An aspartate at the edge of a β-strand, two positions from an exposed leucine, distinguished the binding site on alkylmercury lyase from Sinomonas. A nanobody directed at this site was modified in successive trials, each made on the running best. All structures were predicted, and every outcome came from comparing computed interfaces, with nothing measured experimentally.

Target sequence: MRFPPTIHVLYIEDCPNWEGALRLARDAAWSAGAAEVDVLATEVSTPQQAAQLGFAGSPTILVAGRDPFPGVRSPALKCRVFQTSGGPSGLPDRGQLVQAIRTAIAA

Starting nanobody: EVQLVESGGGLVQAGGSLRLSCAASGSITNVLGMGWYRQAPGKQRVVVASITSGGSTKYSNSVKGRFTISRDNAKNTVYLQMNSLKPEDTAVYYCWLQELNEPRYWGQGTQVTVSS

This is the structural model for those sequences.
Amino acid sequence: MRFPPTIHVLYIEDCPNWEGALRLARDAAWSAGAAEVDVLATEVSTPQQAAQLGFAGSPTILVAGRDPFPGVRSPALKCRVFQTSGGPSGLPDRGQLVQAIRTAIAA
Amino acid sequence: EVQLVESGGGLVQAGGSLRLSCAASGSITNVLGMGWYRQAPGKQRVVVASITSGGSTKYSNSVKGRFTISRDNAKNTVYLQMNSLKPEDTAVYYCWLQELNEPRYWGQGTQVTVSS
């Protein structure tokens, strides 16, 4: 059975990249051929919530419940650095996110 | 292992109301969100409404103002209050639940039929 995957963006408002992460996720979903994908944002307020949701720094982008990017899960409420082809960044590579979404659609 | 059981579907006249329920049971630990999809005969499954573990909601444009999603976190149950029903709302409604690092779970669906 093929339901469109859901993308969850976990963030803290103080880190500046969360709106960019939402735009990136929507764009990547469109590029992956999944215009019906639900992109949901959840603000993380406590270290307990961070642990329960699999937060790995802001933003955390979960594709079908899984974080496709390397990193250590941490309950600390901090900004995330992604290792990208262009070096460290506050957002992940667009192409890697598109591929993660394509994989989730095929599953 | 999670099981989802939908209830509340049925036949209703246009303009009427129905309330769908979906109860999740089993080993439930790290819920990211729950929601509803629907599929009319011969059509693709489409999003109806979603709710996150933090209580944020999202609705498709076709149901905004008529449908309300809500959640009982203690019981891992999600509800869909459907008011002002139209024949175009006729579909099988599927509940879903997403956990951290788990496949998406969904129910078997409940039929909603809106007669004119």
């Amino acid at each position: 059975m093929r339901f469109p995957p859901t993308i969850h963006v976990l963030y803290i408002e103080d880190c500046p990249n969360w709106e960019g992460a939402l735009r990136l996720a929507r764009d990547a979903a469109w590029s992956a051929g999944a215009a019906e994908v639900d992109v949901l944002a959840t603000e993380v307020s406590t270290p307990q919530q961070a642990a329960q949701l699999g937060f790995a720094g802001s933003p955390t982008i979960l594709v079908a419940g899984r974080d496709p990017f390397p990193g250590v899960r941490s309950p600390a409420l901090k900004c995330r650095v992604f290792q990208t082809s262009g070096g460290p960044s506050g957002l992940p590579d667009r192409g890697q996110l598109v591929q993660a979404i394509r994989t989730a659609i095929a599953a | 292992e999670v099981q989802l059981v939908e209830s509340g579907g049925g036949l209703v006249q246009a303009g009427g109301s129905l309330r769908l329920s979906c109860a999740a049971s089993g080993s439930i630990t790290n819920v990211l969100g729950m929601g509803w999809y629907r599929q009319a005969p011969g059509k693709q499954r489409v999003v109806v409404a979603s709710i996150t573990s933090g209580g944020s909601t999202k609705y498709s444009n076709s149901v905004k103002g008529r449908f309300t999603i809500s959640r009982d976190n203690a019981k891992n149950t999600v509800y869909l209050q459907m008011n002002s029903l139209k024949p175009e709302d006729t579909a099988v409604y599927y509940c879903w639940l997403q956990e951290l690092n788990e496949p998406r779970y969904w129910g078997q669906g409940t039929q909603v039929t809106v007669s004119s």

Residues were numbered sequentially along each chain, without an antibody numbering scheme. In the starting model, the aspartate, target D38, formed a hydrogen bond with binder S50 and a salt bridge with binder K58. Both CDR2 residues, together with T52, also lay against the leucine, target L40. In CDR1, L32 met target H8, L53 and L62. CDR3 reached the target's A64 to R66 loop and its N-terminal segment, where the nanobody framework gathered around target F3.

## Trial 1: position 96

The replacement W96->Y in CDR3 made the modelled interaction much weaker. The tryptophan had only grazed target T6 and L40, yet the tyrosine variant could not be placed reliably on the target. Such light contacts did not explain the size of the loss in this background.

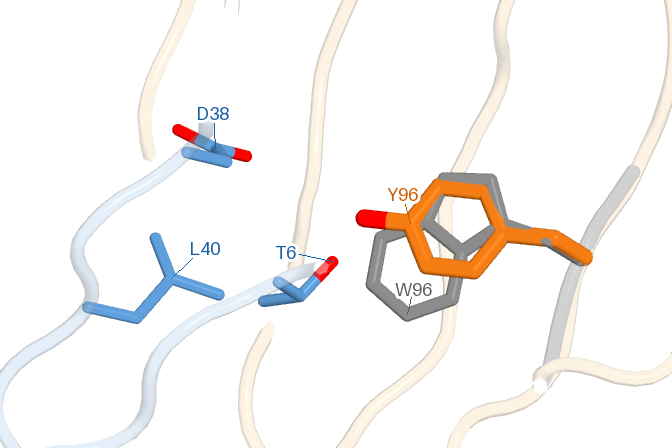
W96->Y is shown with the old side chain in gray, the new one in orange, and target T6, D38 and L40 in blue. These views use one predicted model apiece and draw its polar contacts as dashes; a bond that most other predictions lack is treated as absent in the text.

## Trial 2: positions 33, 50 and 102

With G33->A, S50->L and E102->I together, predicted affinity was far lower. Binder G33 and E102 had been marginal contacts, whereas S50 had donated a hydrogen bond to target D38, which a leucine side chain cannot do. That loss may have contributed, but no dependable complex emerged and the three effects could not be separated.

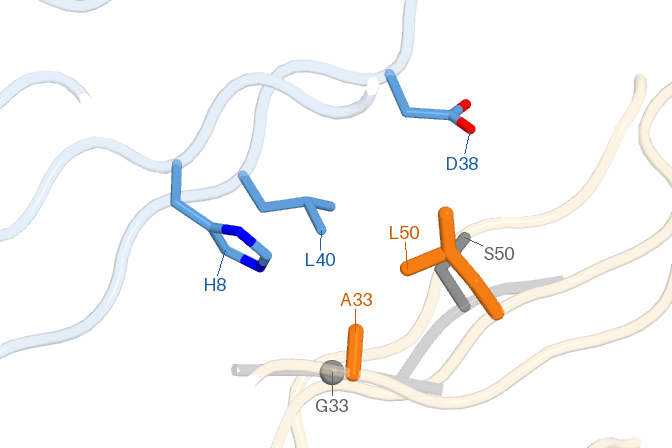
S50->L and G33->A are shown with target H8, D38 and L40.

## Trial 3: position 98

The Q98->F variant was predicted to bind much worse. In CDR3, the glutamine had rested against target A64 and G65 and formed a hydrogen bond to the A64 backbone. The variant's placement was uncertain, but a rigid ring with no polar group was plausibly a poor partner for this stretch of backbone.

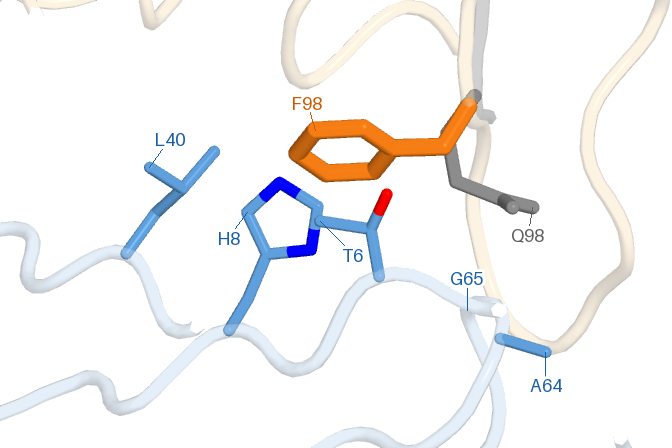
Q98->F appears beside target T6, H8, L40, A64 and G65.

## Trial 4: position 104

R104->I strengthened the modelled interaction and was carried forward. The CDR3 arginine had lain along target P5 and T6, with hydrogen bonds to T6 and the P4 backbone. Isoleucine gave these up and settled against target F3, a suitable partner for a nonpolar side chain. Nearby, binder R45 gained contact with target M1, while binder W96 pressed against target T6 and binder Q98 formed a hydrogen bond to it. The benefit may have owed as much to these adjustments as to the isoleucine itself.

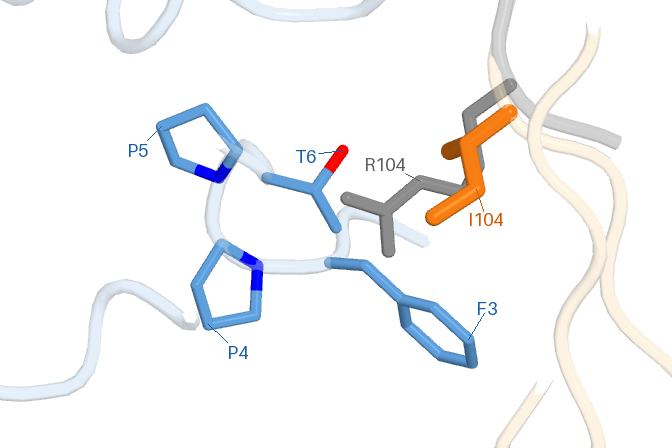
R104->I is shown with target F3, P4, P5 and T6.

## Trial 5: positions 33, 53 and 101

Combining G33->V, S53->T and N101->Y was predicted to diminish binding sharply. Binder G33 and S53 had hardly met the target, and N101 had bonded to target G65 from backbone to backbone, an interaction that tyrosine could in principle retain. With no trustworthy model of the new complex, the contacts left the loss unexplained.

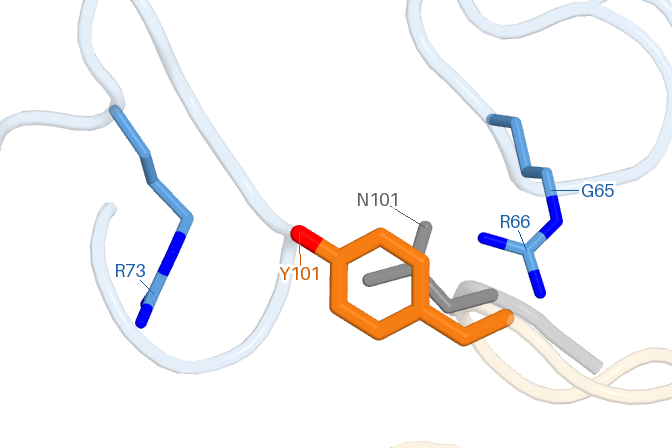
N101->Y is drawn with target G65, R66 and R73.

## Trial 6: position 50

S50->G alone lowered predicted affinity greatly. The serine had touched target L40 and offered its hydroxyl to the carboxylate of target D38. Glycine removed the side chain altogether, and the binding orientation became uncertain. This suggested that the small polar contact mattered, although added backbone flexibility could also have played a part.

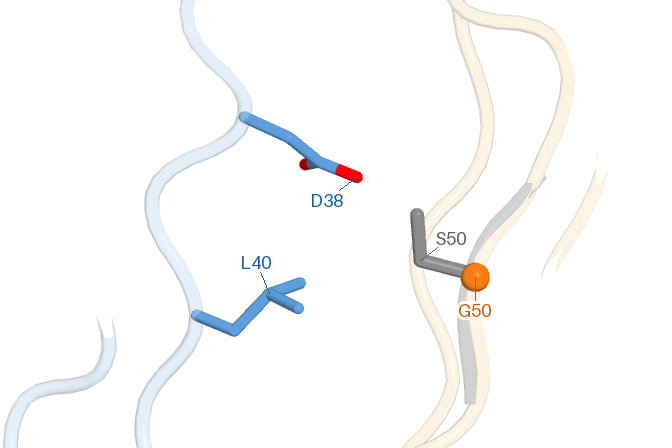
S50->G is shown beside target D38 and L40.

## Trial 7: position 96

After W96->L, the modelled interaction was far weaker. In the running best, the tryptophan sat against target T6 and L40, whereas the leucine variant had no well-defined placement. Leucine remained hydrophobic but may have lacked the reach and flat surface of an aromatic ring.

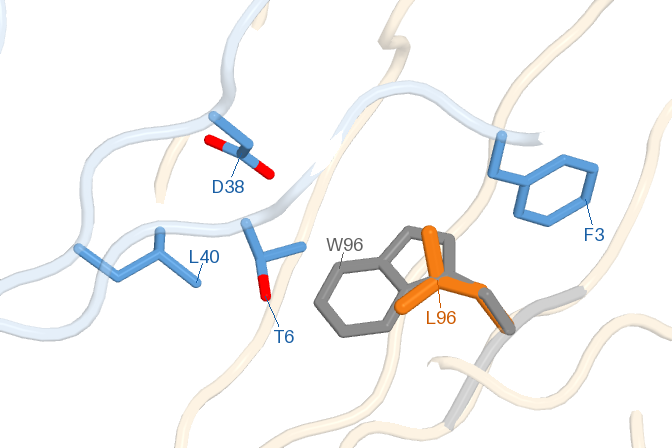
W96->L appears with target F3, T6, D38 and L40.

## Trial 8: positions 50, 52 and 104

A variant carrying S50->V, T52->L and I104->V was predicted to bind far worse. Binder L52 kept the contact with target L40, but V50 lost the hydrogen bond to target D38, and V104 no longer held target F3 or any other steady partner. The salt bridge from binder K58 to D38 also disappeared, as did the bond from binder R45 to the target R2 backbone. Binder Y37 left target P4 and gained a hydrogen bond to D38, which apparently did not compensate. No single replacement could be assigned the loss.

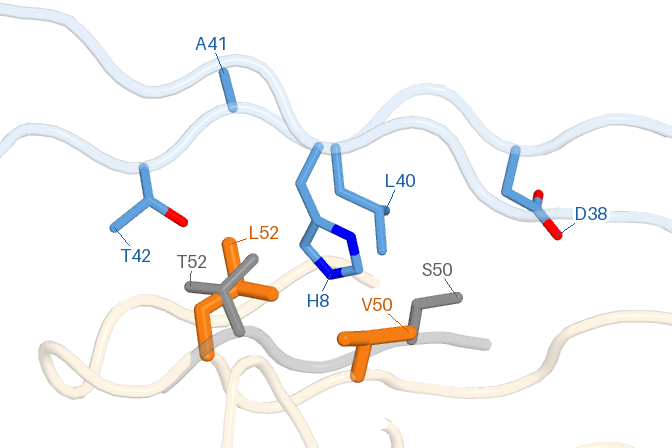
T52->L and S50->V are shown with target H8, D38, L40, A41 and T42.

## Trial 9: position 33

Predicted affinity fell steeply with G33->N. This CDR1 glycine had only brushed target H8, so the loss of a direct contact was an unlikely cause. The variant gave no reliable complex, but the position may have had little room for a side chain, or required a backbone shape that glycine adopts most easily.

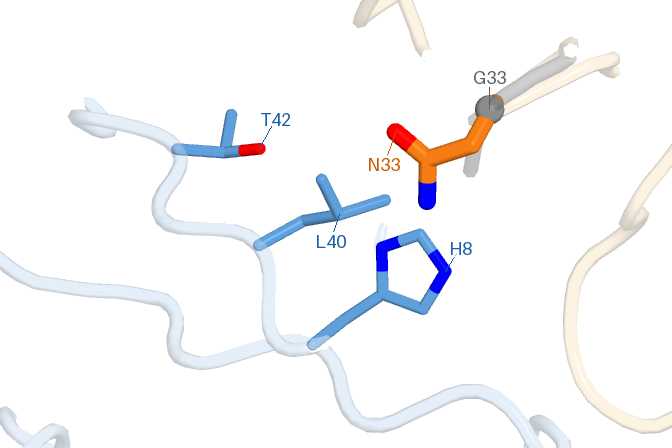
G33->N is drawn near target H8, L40 and T42.

## Trial 10: positions 31, 53 and 98

Together, V31->L, S53->G and Q98->K greatly weakened the modelled interaction. Binder V31 and S53 had been peripheral, while Q98 had bonded to target T6 and lain against A64 and G65. Exchanging its neutral amide for a charge may have been costly, though the accompanying replacements and an unresolved binding orientation left this open.

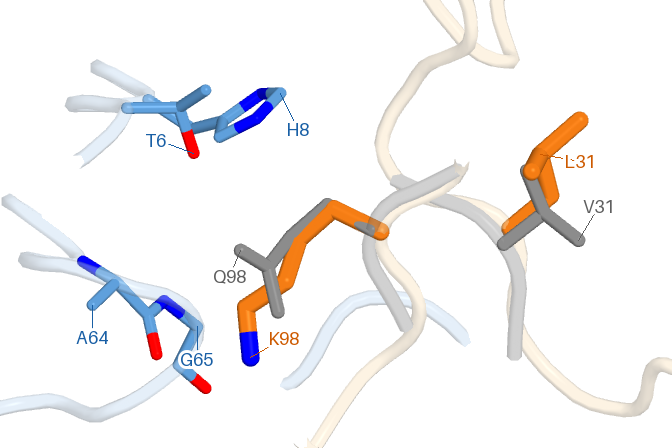
Q98->K and V31->L appear with target T6, H8, A64 and G65.

## Trial 11: position 54

G54->L in CDR2 was predicted to boost binding, and it joined I104 in the running best. The glycine had scarcely reached target T42. Leucine made full contact with T42 and extended to Q49 and L53 on the target helix, while binder N30 recovered its hydrogen bond to the target Q52 backbone. The gain probably came from covering nonpolar surface between strand and helix that glycine had left unused.

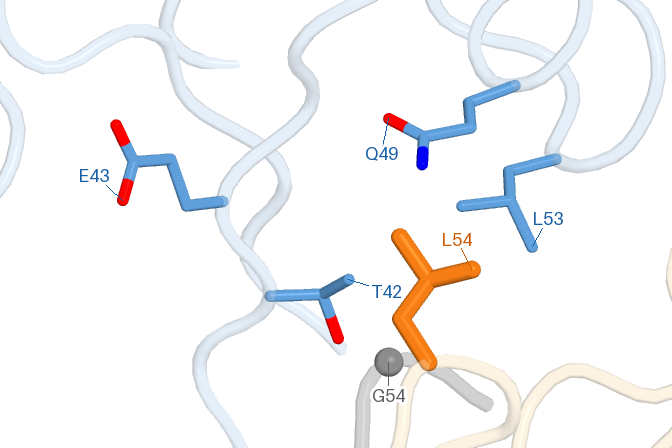
Binder G54->L is shown with target T42, E43, Q49 and L53.

## Trial 12: position 50

With S50->N, predicted affinity was lower. Like serine, asparagine formed a hydrogen bond to target D38 and touched L40, and binder K58 even gained packing against D38. The contacts therefore did not account for the decline, although the retained bond may explain why it was milder than with glycine.

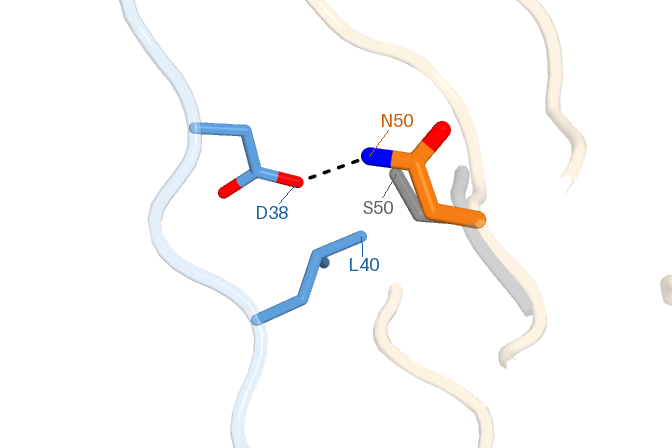
S50->N is drawn beside target D38 and L40.

## Trial 13: positions 30, 100 and 102

The combination of N30->A, L100->Y and E102->M left the modelled interaction much weaker. Binder N30 had bonded to the target Q52 backbone, L100 had fitted against target L53 and G54, and E102 had made little contact. The new complex could not be modelled with confidence. Removing the amide at position 30 and crowding position 100 were both possible causes.

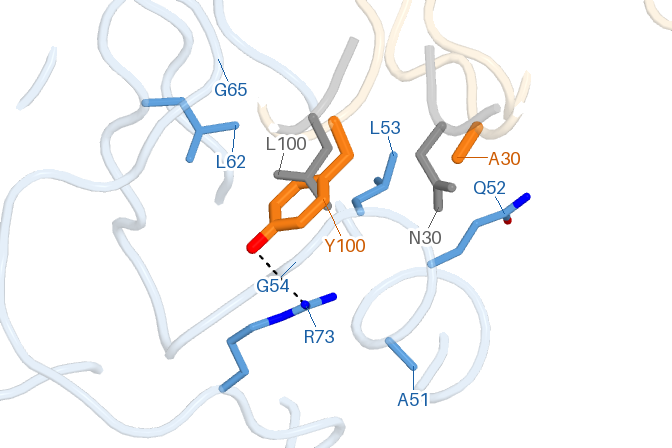
L100->Y and N30->A are shown with target residues including Q52, L53, G54 and L62.

## Trial 14: positions 31, 50 and 104

V31->F, S50->L and I104->F were jointly predicted to diminish binding severely. Binder V31 had only skimmed target L53, and I104 by this stage made just glancing contact with target P4 and T6. The variant, which had no settled orientation, added aromatic bulk at both positions and again removed the hydroxyl facing target D38. Any of these changes could have contributed.

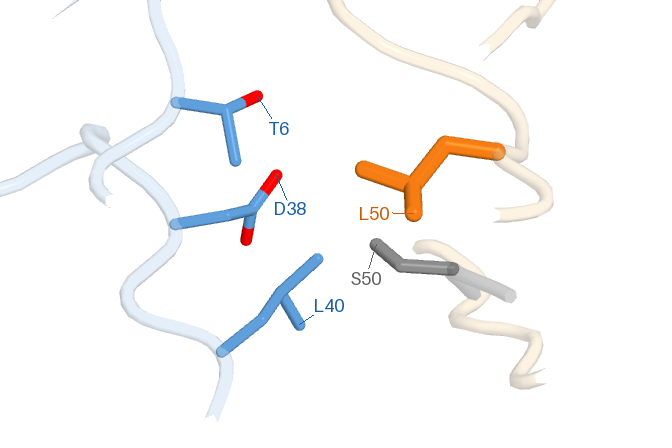
S50->L appears beside target T6, D38 and L40.

## Trial 15: positions 52, 58 and 96

With T52->M, K58->W and W96->Y, predicted affinity was higher, and all three replacements entered the running best. Binder T52 had only lightly touched target L40, A41 and T42, whereas the longer, flexible methionine lay against all of them and reached H8. Binder W58 gave up the lysine's salt bridge to target D38 and its bond to the V39 backbone, and instead spread its ring over target E36, V37, D38 and L40. Binder Y96 exchanged the tryptophan's packing for hydrogen bonds to target T6 and D38.

Neighbouring contacts shifted as well. Binder L32 gained target G65, and binder L54 lost target T42. Binder Y37 traded its packing against target P4 and its bond to the E36 backbone for packing against F3 and a bond to the P4 backbone.

W96->Y alone had greatly lowered predicted affinity in the starting design, so its effect appeared to depend on context. Perhaps removing the lysine freed D38 to accept the tyrosine hydroxyl, but the background had also gained I104 and L54, and no variant isolated the source of the improvement.

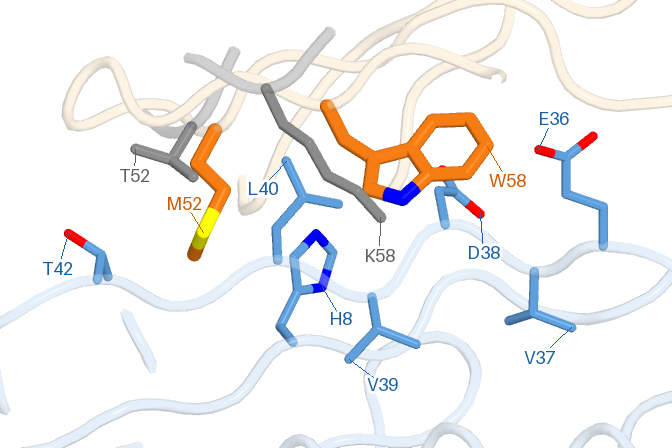
K58->W and T52->M are shown with target H8, E36, V37, D38, V39, L40 and T42.

## Trial 16: position 101

The N101->S variant was predicted to bind much worse. The asparagine had used its backbone to form hydrogen bonds with target G65 and R66. Serine has the same backbone groups, so these contacts did not explain why the complex became uncertain. The asparagine side chain may have helped to hold CDR3 in shape.

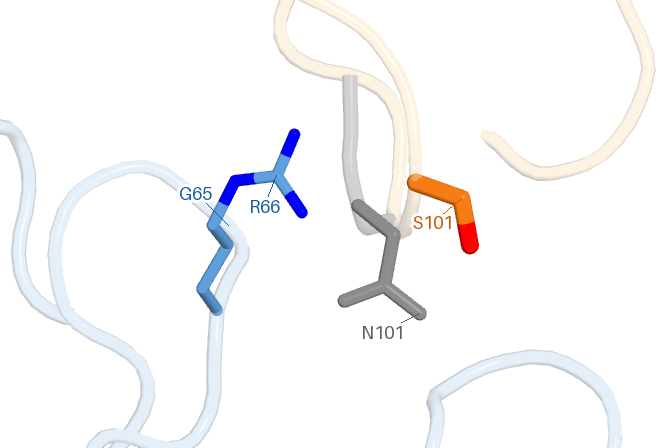
N101->S is drawn with target G65 and R66.

## Trial 17: positions 33, 51 and 101

The modelled interaction became far weaker with G33->D, I51->P and N101->G. Binder G33 and I51 had made only faint contact, with target H8 and L40 respectively, while N101 had paired with the target loop. No credible placement was found. A charge at position 33, a proline interrupting backbone hydrogen bonding and a looser CDR3 were all plausible liabilities.

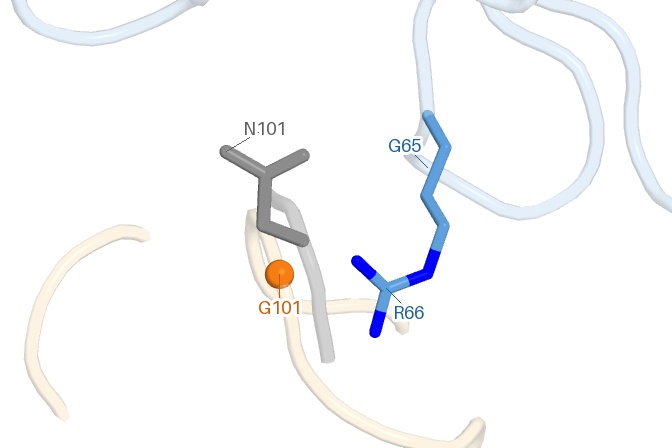
N101->G appears beside target G65 and R66.

## Trial 18: position 98

Q98->Y gave a much lower predicted affinity. The glutamine had been nestled among target H8, A64 and G65, with a hydrogen bond to the A64 backbone. Like phenylalanine earlier, tyrosine left the complex poorly defined despite carrying a hydroxyl, which suggested that the slender shape of glutamine mattered alongside its polarity.

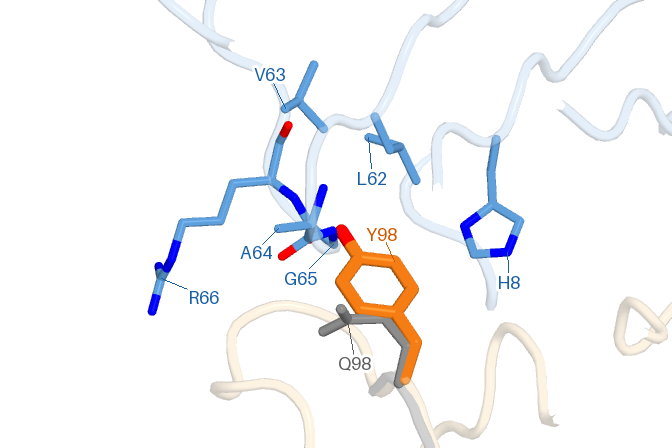
Q98->Y is shown with target H8 and L62 through R66.

## Trial 19: positions 54, 56 and 100

Introducing L54->V, S56->M and L100->Y was predicted to diminish binding greatly. Binder L54 and L100 had both leaned on target L53, and binder S56 had bonded to the target A41 backbone. Shortening one leucine, enlarging the other or removing the serine hydroxyl could each have been harmful, and there was no reliable structure to distinguish among them.

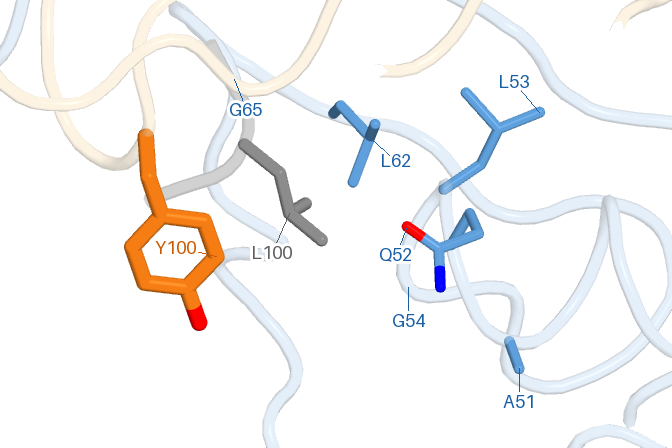
L100->Y is drawn with target A51 through G54, L62 and G65.

## The resulting design and the preferences of the site

The best design overall came from trial 15 and carried T52->M, G54->L, K58->W, W96->Y and R104->I. Its interface was modelled with confidence, and it was predicted to bind far better than the starting nanobody.

Final sequence: EVQLVESGGGLVQAGGSLRLSCAASGSITNVLGMGWYRQAPGKQRVVVASIMSLGSTWYSNSVKGRFTISRDNAKNTVYLQMNSLKPEDTAVYYCYLQELNEPIYWGQGTQVTVSS

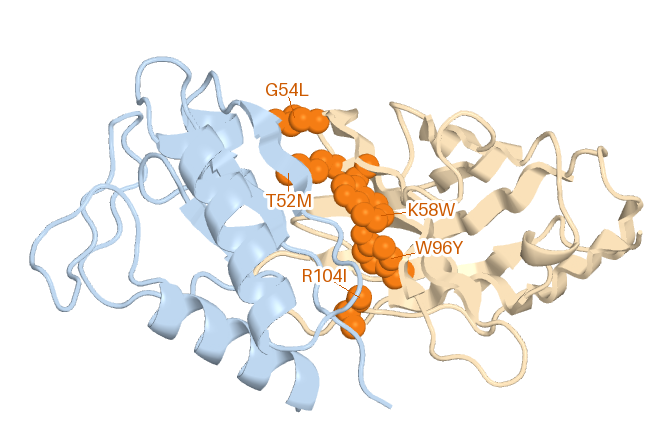
The whole final complex is shown with the target in pale blue, the binder in pale orange and the side chains that differ from the start as orange spheres.

The predictions favored hydrogen-bond donors at target D38, surrounded by broad nonpolar contact. Binder S50 and Y96 supplied the hydroxyls, while the long M52 and aromatic W58 covered the strand around target L40, although M52, W58 and Y96 were supported only as a set. Leucines at binder positions 32, 54 and 100 converged on target L53, and binder N30 bonded to the adjacent backbone. At the target's A64 to R66 loop, the models favored the slim, neutral Q98 and retention of N101. Near the target's N terminus, isoleucine was preferred to arginine at binder position 104, with framework Y37, R45 and W106 enclosing target F3.

The predictions argued against removing or enlarging the side chain of binder S50, and against aromatic rings at position 98, leucine at 96 and serine at 101. They also favored keeping glycine at 33, where every variant fared much worse despite the original's minimal contact, though only asparagine was tested alone. Tyrosine at 100 was disfavored less certainly, because it appeared only alongside other replacements.